# Substitutions in a nanobody against an HPt domain-containing protein

Our target is an HPt domain-containing protein from Rhodobacterales.

Target sequence: MEVPMLDRRQIERLRSDLGHAELKKIANLFAAEARETLATLSTERDPDHRDMHLHGLCGSARTLGLSSLAAACQRGESAAELGRRVEQSLAAFAALTRVR

Starting nanobody, numbered sequentially along the chain: QVQLVESGGGLVQPGGSLRLSCAASGFTFSIYAMGWFRQDPGKEREFVAALGFAASNTAYADSVKGRFTISRDNAKNTLYLQMNNPKPEDTAVYYCARSDYQNAYRFSRSYLYWGQGTQVTVSS

Every structure and binding effect here is a computed prediction that only experiments could confirm.

## Ser30 to Thr and Phe53 to Trp

We begin with two substitutions in the nanobody: Ser30 to Thr in CDR1 and Phe53 to Trp in CDR2. The starting design has no reliable placement on the target, so we cannot say what either residue touches. The candidate is about level by the score. Its placement is also uncertain, and the starting sequence remains our working design.

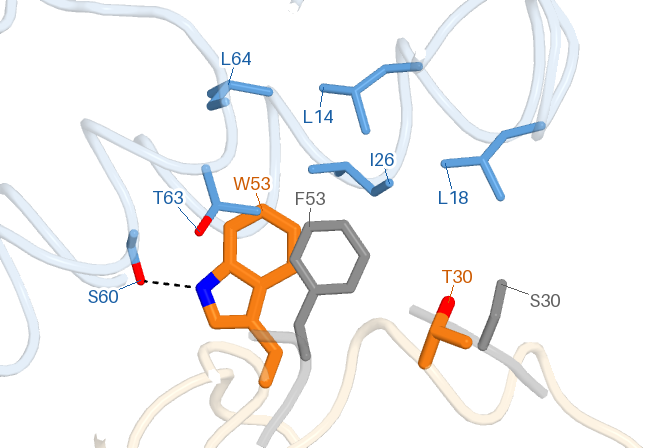
Ser30 to Thr and Phe53 to Trp, old side chains gray and new ones orange, with target Leu14, Leu18, Ile26 and Thr63 in blue. Dashes in these pictures mark polar contacts in a single prediction; the description keeps to bonds found in a majority of the models.

## Tyr105 to Phe

In CDR3, Tyr105 to Phe removes a hydroxyl whose partners are unknown. This candidate is inferior by the score, and we have no trustworthy structure to tell us why.

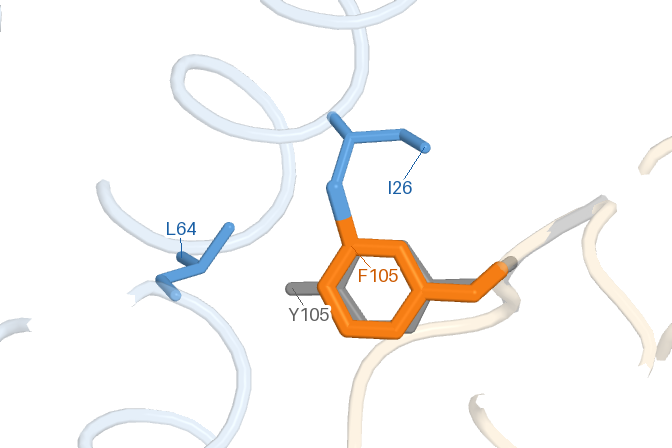
Tyr105 to Phe near target Ile26 and Leu64, with the old binder laid onto the new pose.

## Tyr32 to His

Tyr32 to His puts a smaller ring at a CDR1 position with no established contacts. By the score, the candidate is superior, and it becomes the working design. We now have a credible complex, in which His32 rests against target Leu29. The smaller ring may fit more easily here, though that contact hardly explains why the whole nanobody settles.

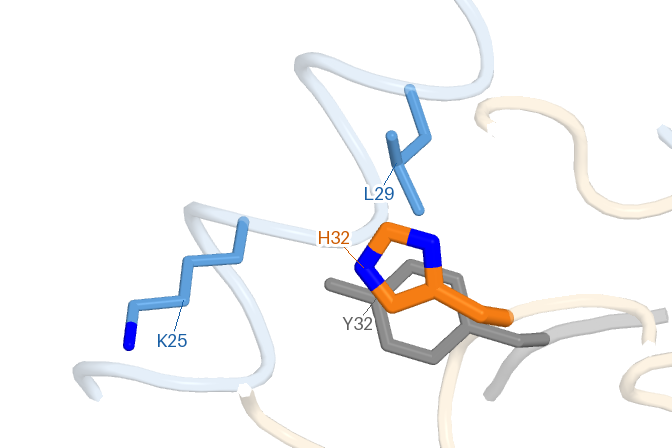
Tyr32 to His, with target Lys25 and Leu29.

## Asn103 to Ser

Consider Asn103 to Ser in CDR3. The asparagine lies against target Glu33 and hydrogen bonds to Glu33, Ser60 and the backbone of Gly56. The result is inferior by the score. The placement becomes uncertain, perhaps because in this version of the loop the shorter serine cannot bridge those partners.

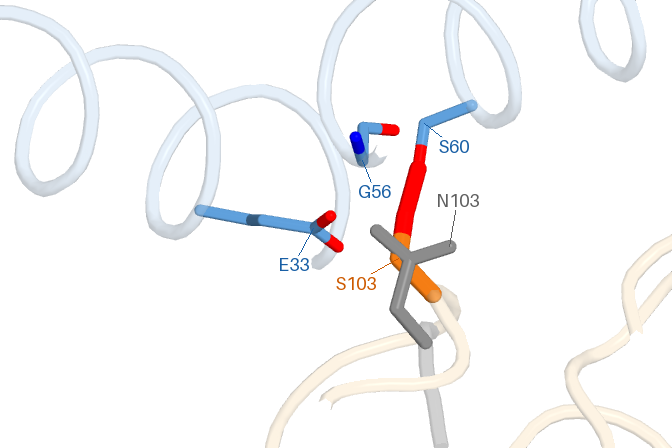
Asn103 to Ser, with target Glu33, Gly56 and Ser60.

## Thr28 to Asp and Tyr101 to Glu

Here we add two acids, Thr28 to Asp and Tyr101 to Glu. Thr28 contacts target Glu22 and hydrogen bonds to Lys25, while Tyr101 leans on target Glu33 and hydrogen bonds to Glu36. The pair is far inferior by the score and gives no dependable complex. Repulsion from the target's glutamates is plausible, but we cannot separate the two substitutions.

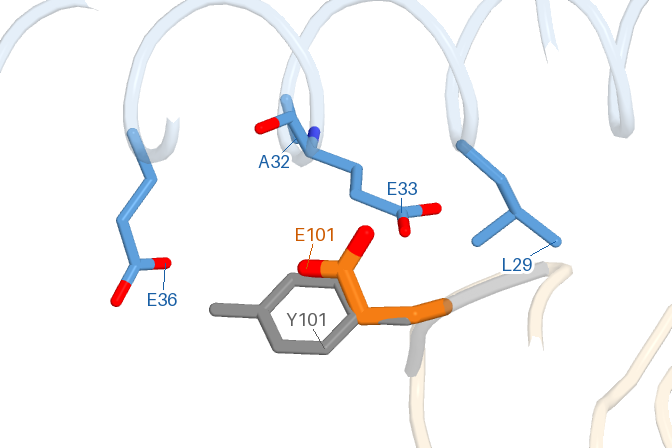
Tyr101 to Glu laid onto the earlier design's pose, with target Leu29, Glu33 and Glu36.

## Phe53 to Asn and Gln102 to Leu

Next come Phe53 to Asn and Gln102 to Leu. Phe53 nestles among target Leu14, Leu18, Ile26 and Thr63. Gln102 touches target Ile26, and its backbone hydrogen bonds to Glu33. By the score this is far inferior, and the new contacts are uncertain. A polar amide probably suits that largely hydrophobic patch poorly, although either substitution could contribute.

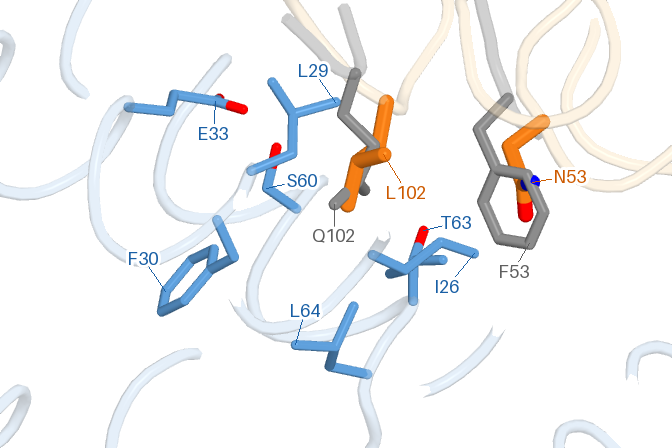
Phe53 to Asn and Gln102 to Leu, with target Ile26, Leu29, Phe30, Glu33 and Thr63.

## Ile31 to Val and Tyr105 to Phe

Now we trim two side chains, Ile31 to Val and Tyr105 to Phe. Ile31 sits against target Lys25, Ile26 and Leu29, and Tyr105 both touches and hydrogen bonds to target Glu33. The candidate comes out far inferior by the score, with no clear placement. The cause could be reduced packing, the missing hydroxyl or both.

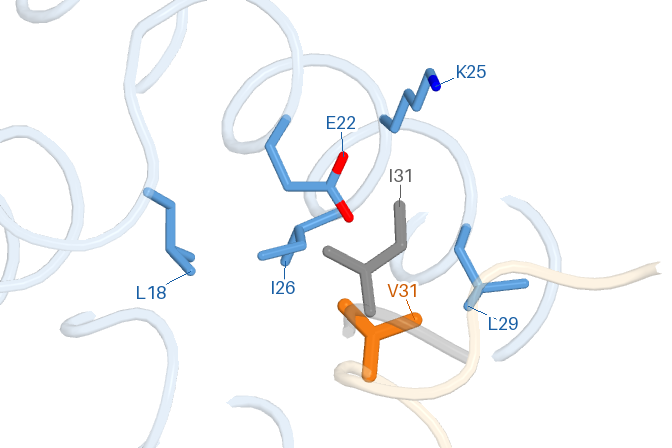
Ile31 to Val, with target Lys25, Ile26 and Leu29.

## Tyr105 to Phe, with His32 in place

What about Tyr105 to Phe alone, removing the hydroxyl beside target Glu33? It too is far inferior by the score, so it needs no help from Val31 to cause a large loss. The complex is again uncertain, which suggests that the hydrogen bond to the carboxylate helps anchor CDR3.

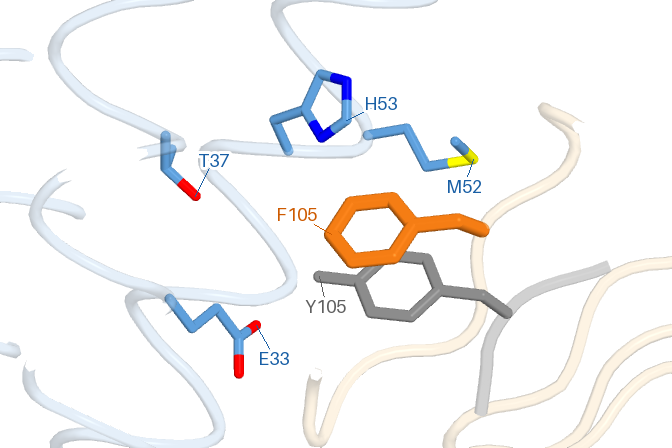
Tyr105 to Phe, with target Glu33, Thr37, Met52 and His53.

## Phe53 to Ser

Phe53 to Ser takes away the ring that meets target Leu14, Leu18, Ile26 and Thr63. This proves far inferior by the score, and no convincing arrangement emerges. A small polar side chain presumably cannot cover that patch, a reading that also fits the asparagine candidate.

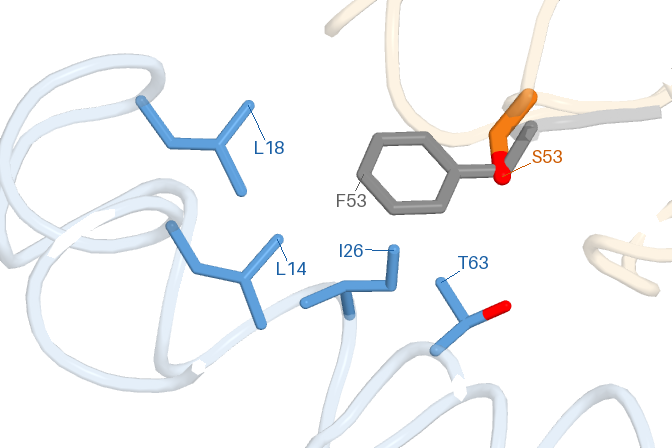
Phe53 to Ser laid onto the earlier design's pose, with target Leu14, Leu18, Ile26 and Thr63.

## Ile31 to Val and Ala54 to Leu

Ile31 to Val shortens the side chain facing target Lys25, Ile26 and Leu29, while Ala54 to Leu enlarges a CDR2 residue that just grazes target Thr63. Together they are far inferior by the score. Leucine may crowd the interface, but without a reliable structure or either substitution alone, that is a guess.

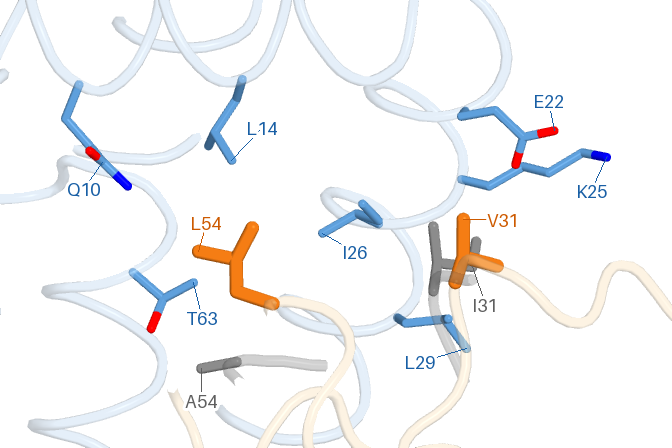
Ile31 to Val and Ala54 to Leu, with target Leu14, Lys25, Ile26, Leu29 and Thr63.

## Ser30 to Pro and Ile31 to His

Two CDR1 neighbors change next, Ser30 to Pro and Ile31 to His. Ser30 only brushes target Leu18, whereas Ile31 meets target Lys25, Ile26 and Leu29. By the score, the candidate is far inferior. Its placement is unclear; proline might distort the loop, or histidine might be too polar for those hydrocarbon surfaces.

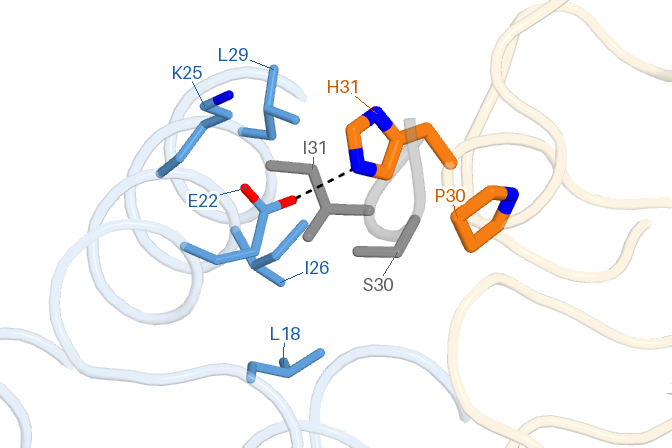
Ser30 to Pro and Ile31 to His, with target Leu18, Lys25, Ile26 and Leu29.

## Gln102 to Leu and Asn103 to His

Back in CDR3, we have Gln102 to Leu and Asn103 to His. Recall that Gln102 contacts target Ile26 and Glu33, and Asn103 hydrogen bonds to target Glu33, Gly56 and Ser60. This pair is superior by the score, and both substitutions enter the working design.

Leu102 keeps the backbone bond to target Glu33 and spreads across Ile26, Leu29, Phe30 and Ser60. His103 gives up the asparagine's hydrogen bonds and lies on target Gly56. Tyr105 also reaches that glycine, while binder Phe107 touches target His53 and binder Arg109 hydrogen bonds to it. Wider packing may outweigh the lost bonds, but the credit belongs to the pair.

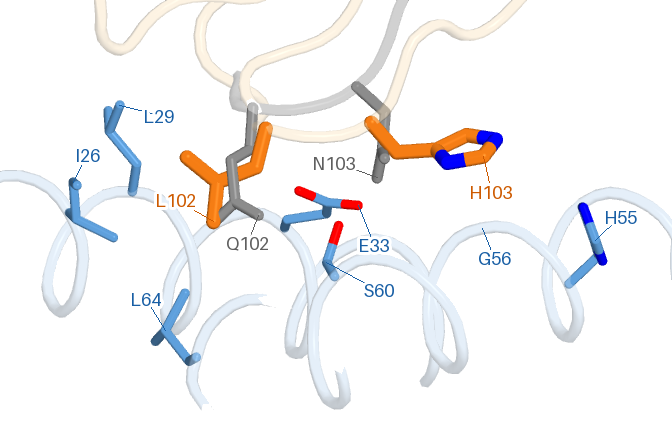
Gln102 to Leu and Asn103 to His, with target Ile26, Leu29, Glu33, Gly56 and Ser60.

## His32 to Tyr

His32 to Tyr restores the original residue where histidine rests on target Leu29. The reversal is inferior by the score. Tyrosine only skims target Lys25 and Leu29, and the nanobody shifts. Thr28 loses its bond to target Lys25, and Ile31 leaves target Lys25 and Leu29. New contacts with target Glu22, Glu33 and Gly59 apparently fail to compensate.

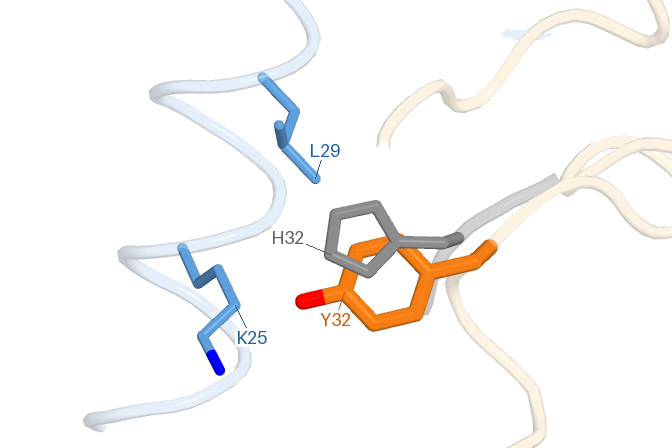
His32 to Tyr, with target Lys25 and Leu29.

## His32 to Tyr and His103 to Ser

Now His32 to Tyr comes with His103 to Ser. The histidines touch target Leu29 and Gly56, respectively. By the score the combination is superior, so it becomes the working design.

Tyr32 sits against target Leu29. Ser103 stays on target Gly56 and hydrogen bonds to Glu33 through both backbone and side chain. CDR2 gains contacts with target His55, Gly59 and Ser60, although Thr28 and Ile31 lose the same contacts as before.

Only the serine distinguishes this from the previous candidate, so its bonds to Glu33 plausibly explain the gain. Yet serine lost to asparagine when the binder had His32 and Gln102. Its value seems to depend on the surrounding sequence.

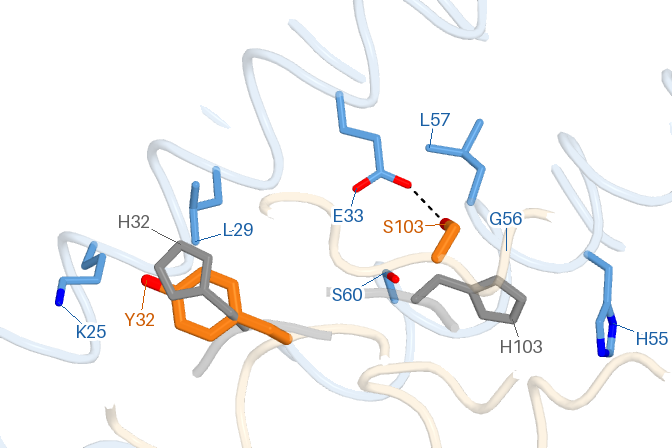
His32 to Tyr and His103 to Ser, with target Leu29, Glu33, Gly56 and Ser60.

## Tyr32 to Phe and Asp100 to Glu

Tyr32 to Phe removes a hydroxyl from the ring on target Leu29, and Asp100 to Glu lengthens a CDR3 acid that scarcely reaches the same leucine. The candidate is inferior by the score. Both contacts persist, while Ser103 slips off target Gly56, so any effect may be indirect.

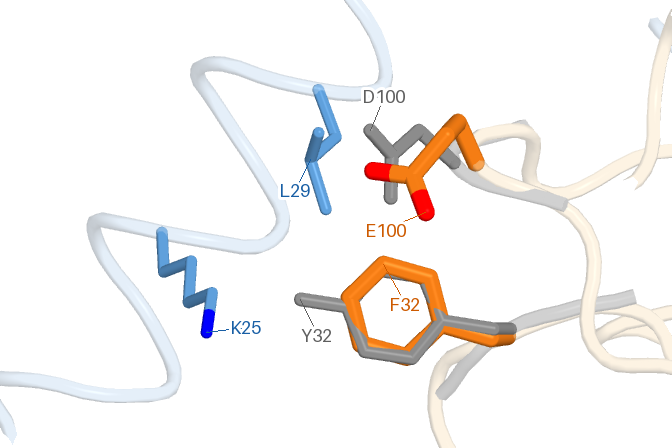
Tyr32 to Phe and Asp100 to Glu, with target Lys25 and Leu29.

## Ala54 to Asp and Ala104 to Trp

Take Ala54 to Asp and Ala104 to Trp. Ala54 lies against target Gly59, and Ala104 lightly touches target Met52. The outcome is far inferior by the score. Neither new residue holds a steady contact. Ser103 gains a bond to the backbone of target Gly56, but binder Phe53, Ser56 and Leu102 lose target Ser60, His55 and Leu29, respectively. Added charge or bulk may be prying the loops away.

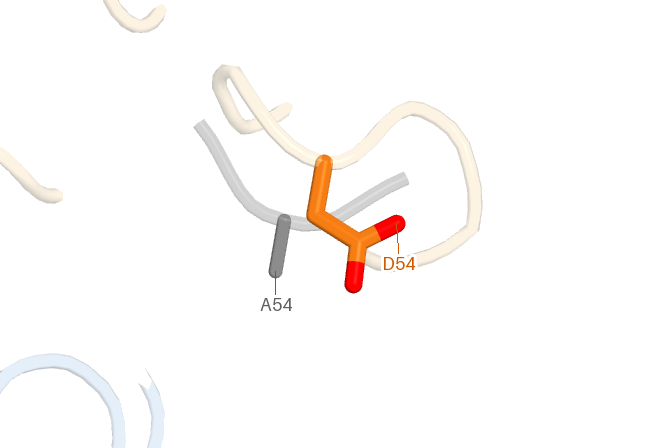
Ala54 to Asp, with the old binder laid onto the new pose and no target residue close enough to draw.

## Asp100 to Ile and Ser103 to Tyr

Asp100 to Ile alters the marginal contact with target Leu29, and Ser103 to Tyr replaces the residue that bonds to target Glu33 and touches Gly56. This candidate is far inferior by the score. Ile100 remains marginal. Tyr103 lies on target His55 and Gly56 and hydrogen bonds to His55 instead of Glu33. Contacts with target Leu14 and Ile26 appear, but CDR2 loses its recent gains. Giving up Glu33 and accommodating a large ring are likely costs, though neither substitution is tested alone.

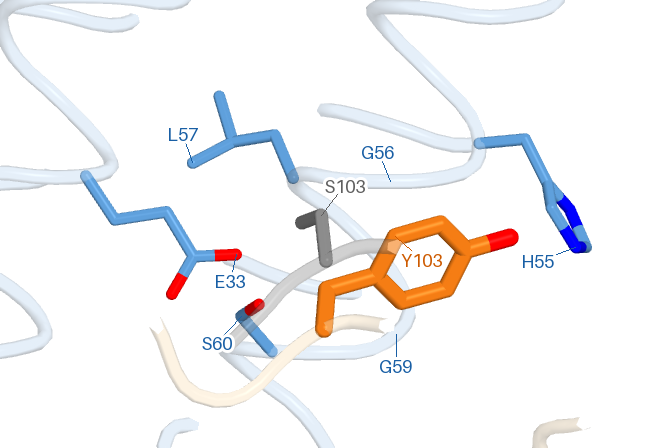
Ser103 to Tyr, with target Glu33, His55, Gly56 and Ser60.

## What this target wants from a binder

The best design overall comes from the candidate combining His32 to Tyr with His103 to Ser. With position 32 restored, its net substitutions are just Gln102 to Leu and Asn103 to Ser. It is far superior to the start by the score, and its interface is predicted with confidence.

Final sequence: QVQLVESGGGLVQPGGSLRLSCAASGFTFSIYAMGWFRQDPGKEREFVAALGFAASNTAYADSVKGRFTISRDNAKNTLYLQMNNPKPEDTAVYYCARSDYLSAYRFSRSYLYWGQGTQVTVSS

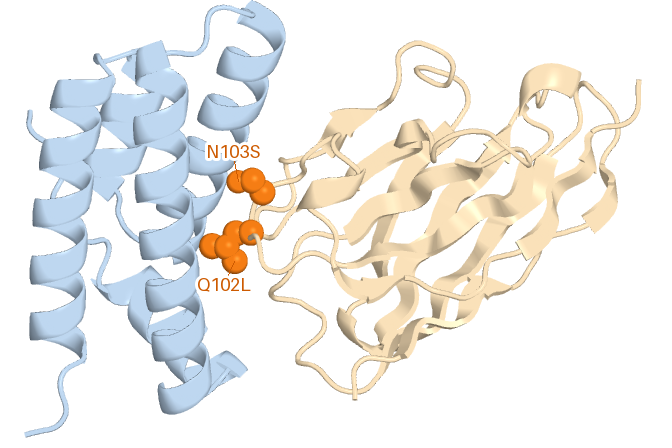
The whole final complex, target pale blue and binder pale orange, with the changed side chains, Leu102 and Ser103, as orange spheres.

The predictions favor a CDR3 that surrounds target Glu33 with hydrogen bond donors: the backbone at 102, a small serine at 103 and the tyrosine hydroxyl at 105. Beside them, binder Tyr101 bonds to target Glu36, and Arg106 and Phe107 cover target Met52.

They also favor hydrophobic cover nearby, with binder Leu102 on target Leu29 and Phe30, binder Ile31 on target Ile26, and an aromatic ring at binder position 53 against target Ile26 and Thr63.

The predictions argue most directly against removing the hydroxyl at 105 or putting a small polar residue at 53. More tentatively, because these substitutions come in pairs, they disfavor acids at 28 and 101, replacing Ile31, bulk or charge in place of Ala54 and Ala104, and tyrosine at 103.